Antibody replacements against a Streptomyces PRC-barrel protein

An arginine stands out at the center of this site, a long, charged side chain on a strand otherwise made of small residues. Around it lie proline-containing loops, a phenylalanine and a short helical stretch. The target is a PRC-barrel domain-containing protein from Streptomyces, possibly just one domain of it, and the binder is an antibody Fv.

Target: MTDTKPSAAEPPAVGTAVVDTARGQVGEVRDVQYGHVYLRPFGGGREWPAEPGFVRTATPTEVLSAQVDR

Starting design: VH: QVQLQQSGPEVVKPGASVKMSCKASGYTSTKHDIHWVRQKPGQGLDWIGYIIIHKGDTDYDEKFKGKATLTSDTSTSTAYMELSSLRSEDTAVYYCARYGGYGEGGPFFYYWGQGTLVTVSS VL: DIVMTQSPDSLAVSLGERVTMNCKSSQSLFFSINNKNYLAWYQQKPGQSPKLLIYWASTRASGVPDRFSGSGSGTDFTLTISSVQAEDVAVYYCQQEMSGTTFGGGTKLEIK

Every structure here is a computer model, and every effect on binding is predicted from those models rather than measured. HC and LC mark the antibody's heavy and light chains, each numbered sequentially; residues without a chain label belong to the target. Each mutant is made from, and compared with, the working design, which is the best so far.

1. What happens with HC Y27I in CDR-H1 and LC Y38K in CDR-L1? Result: The mutant scores far below the starting design. HC Tyr27 lies against Gly53, while LC Tyr38 covers Ala58, Thr59 and Pro60 and hydrogen-bonds to the Ala58 backbone. The mutant cannot be placed reliably. Lysine seems a poor substitute for a ring on this uncharged surface, but either replacement could be responsible.

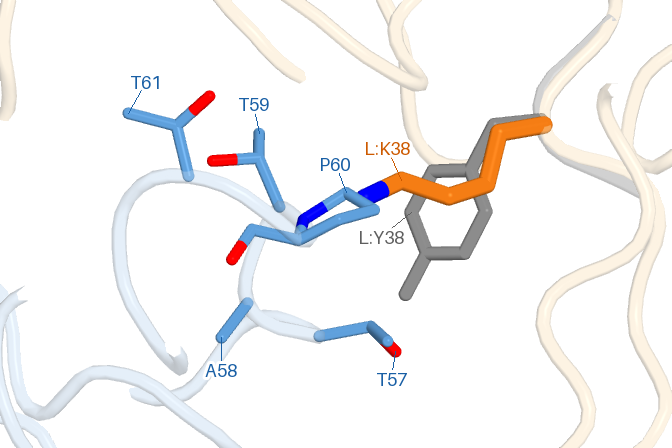
LC Y38K overlaid on the earlier pose near Ala58, Thr59 and Pro60, with the old side chain gray, the new one orange and target residues blue. The close-ups each come from a single predicted structure, whose polar contacts are dashed; the text counts only contacts that most of the models share.

2. How do LC I33L in CDR-L1 and LC S99F in CDR-L3 fare? Result: The calculation disfavors them. LC Ile33 only grazes Ala17, Val63 and Gln67, and LC Ser99 grazes Thr61. Such light contacts do not explain why the mutant's placement becomes uncertain, although phenylalanine may be too bulky here.

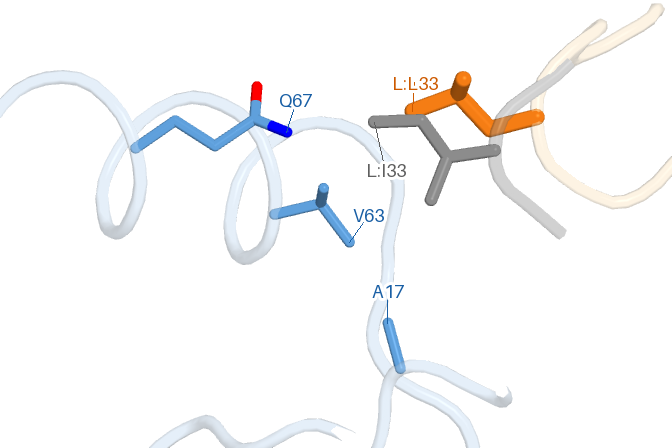
LC I33L beside Ala17, Val63 and Gln67.

3. What about HC Y102M in CDR-H3 with LC F31W in CDR-L1? Result: The pair is predicted to diminish binding greatly. HC Tyr102 rests on Pro11 and Pro12 and hydrogen-bonds to the backbones of Ala13 and Val55; LC Phe31 covers Pro60 and Val63. No dependable pose emerges. Rings sit well against prolines, and this mutant removes one ring while enlarging the other.

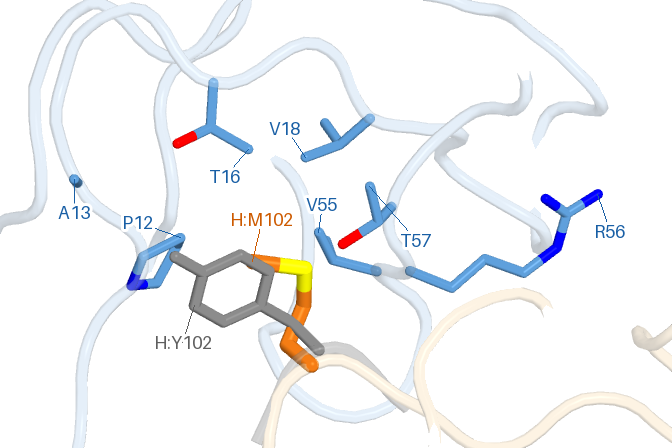
HC Y102M near Pro12, Ala13 and Val55.

4. And HC Y102F by itself? Result: It scores about level with the working design, which stays as it is. The bond to Ala13 goes, but the ring keeps Pro11 and Pro12 and also meets Glu10, Val37, Pro52 and Val55. The backbone pairing with Val55 survives. The hydroxyl appears dispensable, perhaps because the extra packing compensates.

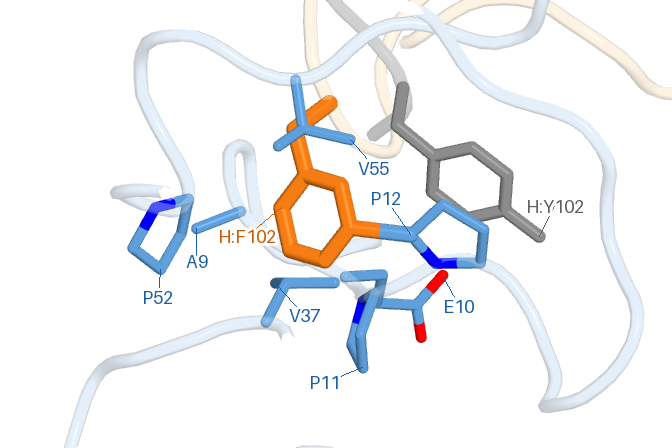
HC Y102F among Glu10, Pro11, Pro12, Val37, Pro52 and Val55.

5. What follows from HC D33P in CDR-H1 and LC N34S in CDR-L1? Result: The calculation strongly disfavors the mutant. HC Asp33 forms a salt bridge with Arg56, though it also sits near the like-charged Glu62, and LC Asn34 hydrogen-bonds to the Ala17 backbone. The new arrangement is uncertain. Proline may distort its loop, or serine may be too short to reach Ala17.

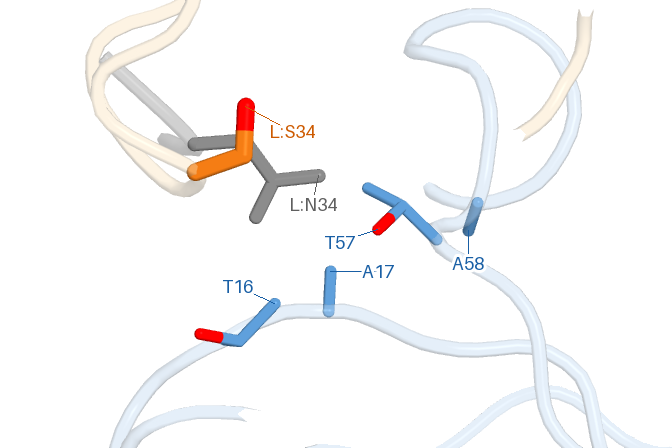
LC N34S near Thr16, Ala17, Thr57 and Ala58.

6. What does HC G101L do in CDR-H3? Result: It is predicted to boost binding and joins the working design. Glycine merely brushes Val55 and Arg56, whereas leucine lies against Gly53 and Phe54, and HC Pro107 gains contact with Thr57. The salt bridge from HC Asp33 to Arg56 is lost, so covering this nonpolar patch apparently outweighs it.

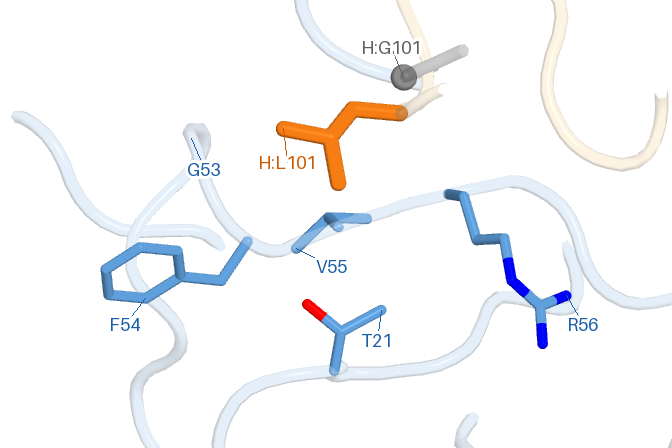
HC G101L beside Gly53, Phe54, Val55 and Arg56.

7. How about HC K31H in CDR-H1 with HC G103D in CDR-H3? Result: The mutant scores above the working design, and both replacements carry forward. Lysine at this stage contacts Ala22; histidine meets Thr21 as well and hydrogen-bonds to the Ala22 backbone. The aspartate, where glycine has no lasting contact, touches Ala8 and bonds to the Ala9 backbone. Both polar side chains find partners, so either may contribute.

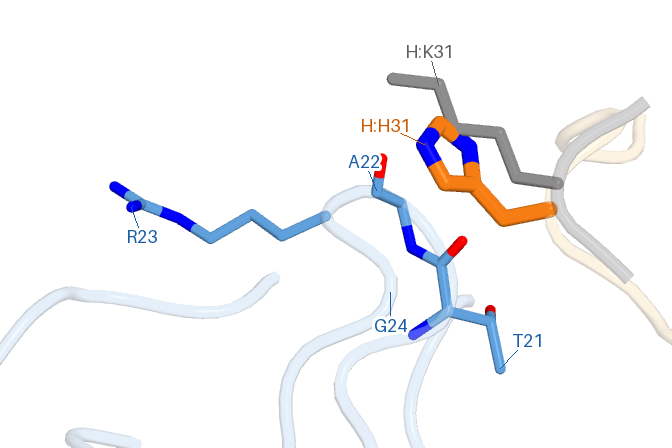
HC K31H beside Thr21, Ala22, Arg23 and Gly24.

8. What comes of HC Y27F in CDR-H1 and HC G100R in CDR-H3? Result: A large drop in binding is predicted. The antibody shifts, taking HC residue 27 from Phe54 to Asp3. HC Arg98 gains a salt bridge to Asp3, but HC Leu101 leaves Gly53 and Phe54, and HC His32 leaves Thr21. The new arginine makes only glancing contacts, including with Arg56, where its bulk and like charge may be unwelcome.

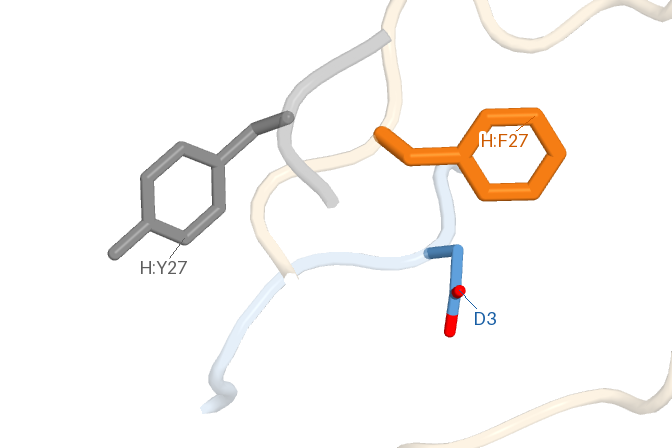
HC Y27F near Asp3, with the old binder overlaid on the new pose.

9. Where do HC Y111F in CDR-H3 and LC F31L leave the design? Result: They score far below the working design. HC Tyr111 has no lasting target contact, while LC Phe31 covers Pro60 and Val63. With no trustworthy pose, the lost LC ring is the likelier suspect, though an indirect effect through CDR-H3 remains possible.

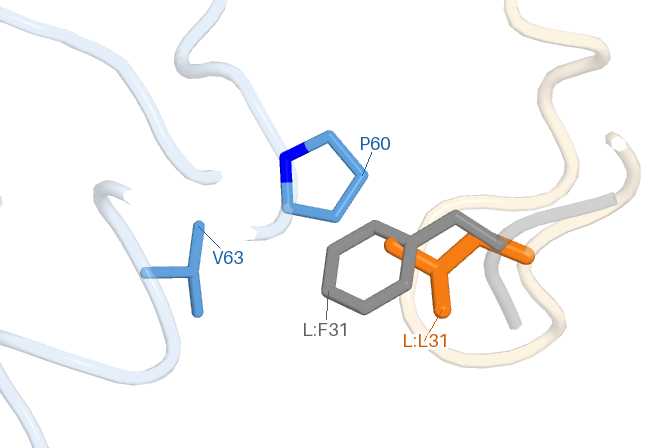
LC F31L overlaid on the earlier pose beside Pro60 and Val63.

10. What if HC Y27W accompanies LC F31S? Result: This pair is heavily disfavored by the calculation. HC Tyr27, which touches Phe54, becomes bulkier, while serine offers little nonpolar surface to Pro60 and Val63. The mutant has no reliable placement, and the two effects cannot be separated.

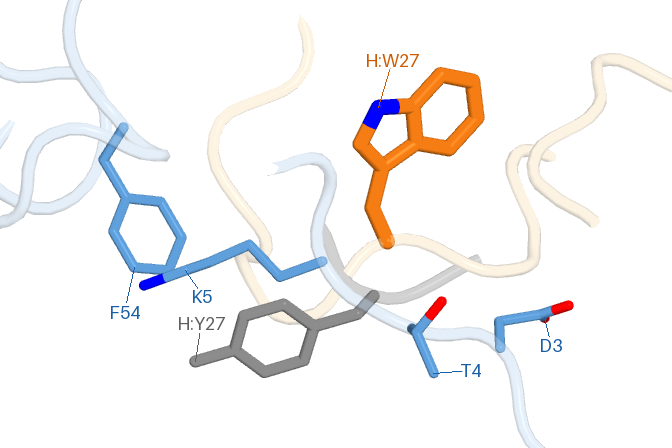
HC Y27W overlaid on the earlier pose near Asp3, Thr4, Lys5 and Phe54.

11. What happens when HC H31K and HC L101G restore two original residues? Result: Predicted binding diminishes. Lysine contacts Ala22 and Phe54 and makes a backbone hydrogen bond with Thr21, and CDR-H2 gains bonds to Ala22 and Arg23. Glycine, however, gives up the packing against Gly53 and Phe54, and HC Pro107 leaves Thr57 and Thr59. This agrees with the benefit of leucine in mutant 6.

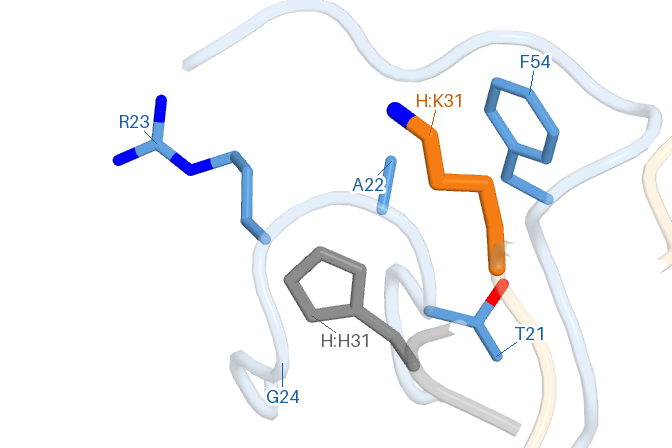
HC H31K near Thr21, Ala22 and Phe54.

12. How does LC N34I behave alongside LC G100S in CDR-L3? Result: The mutant scores far below the working design. Isoleucine cannot make asparagine's side-chain hydrogen bond, and contact with Ala17 disappears, as does LC residue 100's faint touch on Thr61. The antibody shifts, and a new salt bridge between HC Asp103 and Lys5 evidently does not compensate.

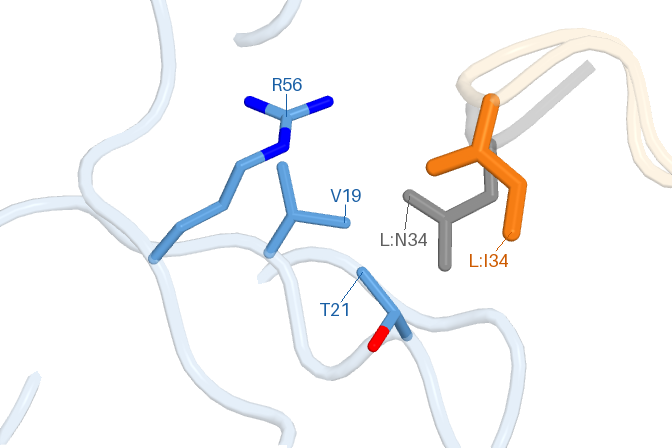
LC N34I with Val19, Thr21 and Arg56, the old binder overlaid on the new pose.

13. What is the effect of HC Y99L alone, in CDR-H3? Result: The calculation disfavors it. Leucine still touches Arg56, but Thr59 loses HC Pro107 and meets LC Glu97 instead. An aromatic face can interact with arginine's positive charge in a way leucine cannot, which may explain the preference.

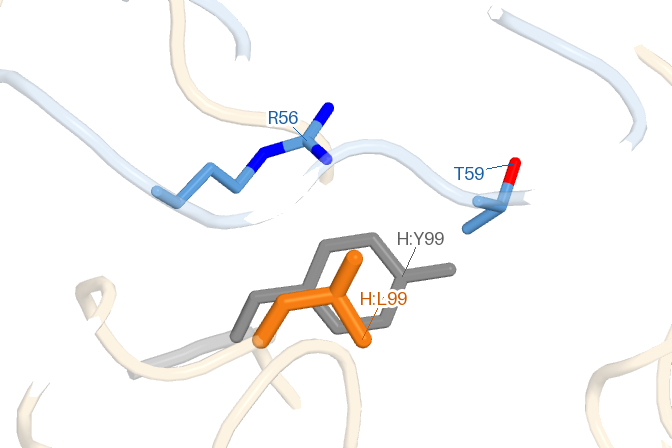
HC Y99L beside Arg56 and Thr59.

14. What about HC D33E with LC K36Q in CDR-L1? Result: The calculation favors the pair, and the working design takes both. Glutamate, like aspartate, sits near Glu62, and the bridge to Arg56 does not return. LC residue 36 has no lasting target contact before or after, and HC Asp103 loses Ala8. The contacts do not explain this gain.

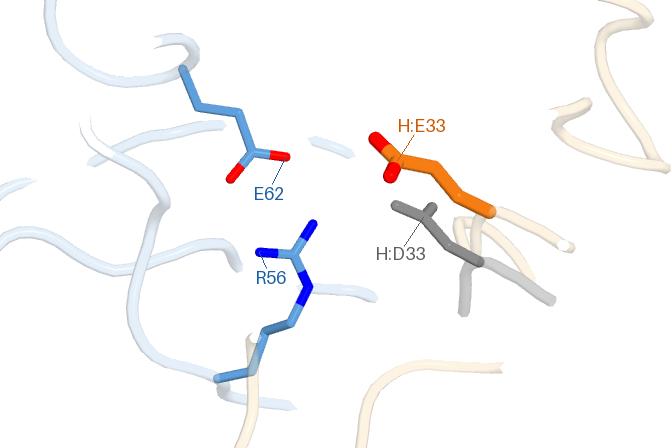
HC D33E near Arg56 and Glu62.

15. How do HC G100N and LC S62A, in CDR-L2, compare? Result: They score below the working design. Asparagine only brushes Arg56, as glycine does. In a shifted pose, alanine lies against Thr4, Lys5 and Pro6, where serine just grazes Lys5, and HC Tyr110 also engages this tail. Meanwhile HC His32 loses Thr21 and HC Tyr102 loses Pro11, apparently a poor exchange.

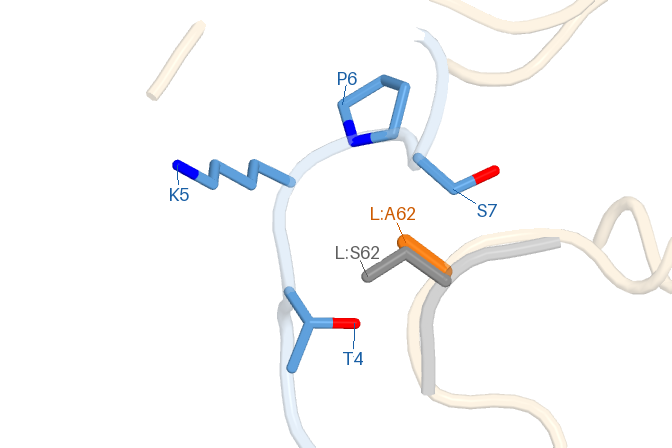
LC S62A near Thr4, Lys5 and Pro6, with the old binder overlaid on the new pose.

16. What follows from HC E104R in CDR-H3 and LC G100K? Result: These are predicted to diminish binding. Arginine bonds to the Thr2 backbone, replacing glutamate's faint contact with Lys5, and the new lysine finds no lasting partner. HC Ser29 gains a bond to Thr21, but HC Pro107 loses Thr59. That loss, or added positive charge near Lys5, could account for the decline.

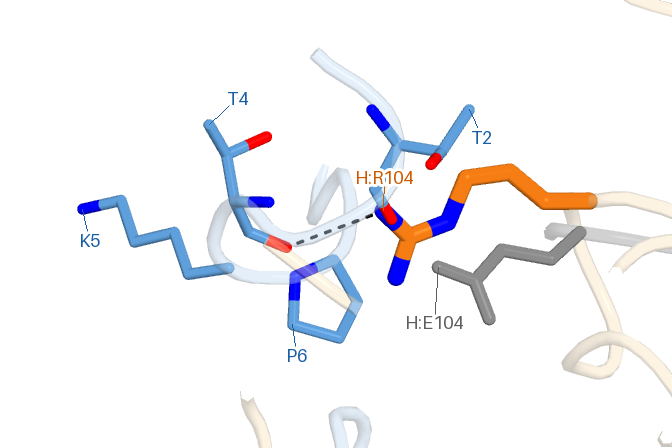
HC E104R near Thr2, Thr4, Lys5 and Pro6.

17. How do HC L101I and LC I33V fare? Result: The mutant scores below the working design. Valine settles against Val63, which LC Ile33 only grazes. The new HC isoleucine keeps Gly53 but misses Phe54, and HC Pro107 loses Thr59. Branching closer to the backbone may fit this patch less well, although the replacement is not tested alone.

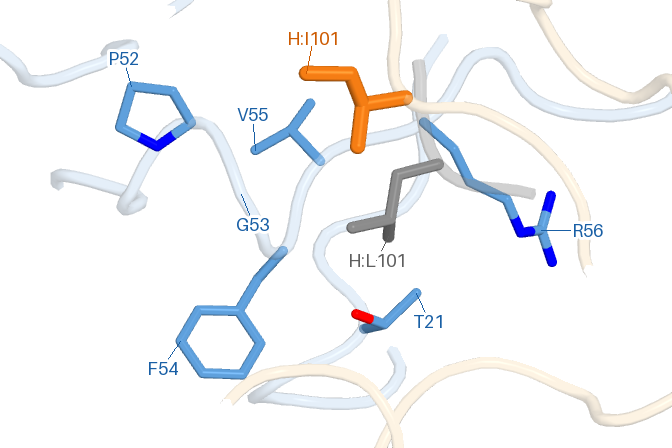
HC L101I beside Gly53 and Phe54.

18. What does HC P107I in CDR-H3 do together with LC F31Y? Result: Predicted binding falls sharply. HC Pro107 lies against Thr57 and Thr59, and LC Phe31 against Pro60 and Val63; the mutant's position is uncertain. Losing proline may loosen the loop, or the added hydroxyl may sit badly on a nonpolar patch.

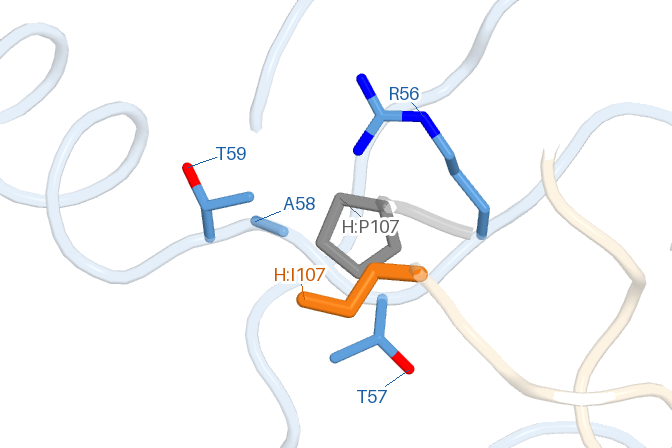
HC P107I near Arg56, Thr57, Ala58 and Thr59.

The best design overall is mutant 14, which carries HC K31H, D33E, G101L and G103D with LC K36Q. It scores far above the start, and its interface is modelled with confidence.

Final design: VH: QVQLQQSGPEVVKPGASVKMSCKASGYTSTHHEIHWVRQKPGQGLDWIGYIIIHKGDTDYDEKFKGKATLTSDTSTSTAYMELSSLRSEDTAVYYCARYGLYDEGGPFFYYWGQGTLVTVSS VL: DIVMTQSPDSLAVSLGERVTMNCKSSQSLFFSINNQNYLAWYQQKPGQSPKLLIYWASTRASGVPDRFSGSGSGTDFTLTISSVQAEDVAVYYCQQEMSGTTFGGGTKLEIK

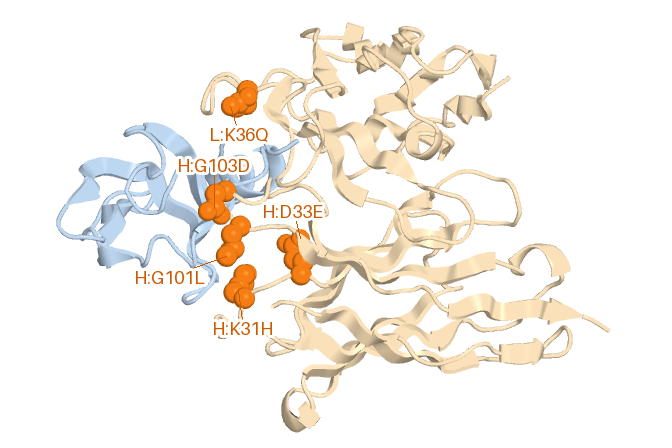
The final complex, with the target pale blue, the binder pale orange and side chains that differ from the start as orange spheres.

What, then, does this target want? The predictions favor nonpolar and aromatic cover from Gly53 to Val63. The clearest evidence, from single replacements, supports leucine at HC 101 against Gly53 and Phe54, and tyrosine at HC 99 against Arg56. At HC 102, tyrosine or phenylalanine serves against Pro11 and Pro12, with the backbone paired to Val55.

In the final model, HC Pro107 covers Thr57 and Thr59, LC Trp56 meets Thr57, and LC Phe31, Tyr38 and Met98 surround Pro60. Polar groups hold the edges: HC residues 29 to 31 hydrogen-bond with Thr21, and LC Asn34 and Tyr38 bond to the backbones of Ala17 and Ala58.

The predictions favor leaving LC Phe31, LC Asn34, HC Tyr27 and HC Gly100 alone, and likewise the glycine at LC 100, with the caution that all are changed only in pairs. They disfavor trading central packing for contacts with the target's N-terminal tail, and they do not require a salt bridge to Arg56.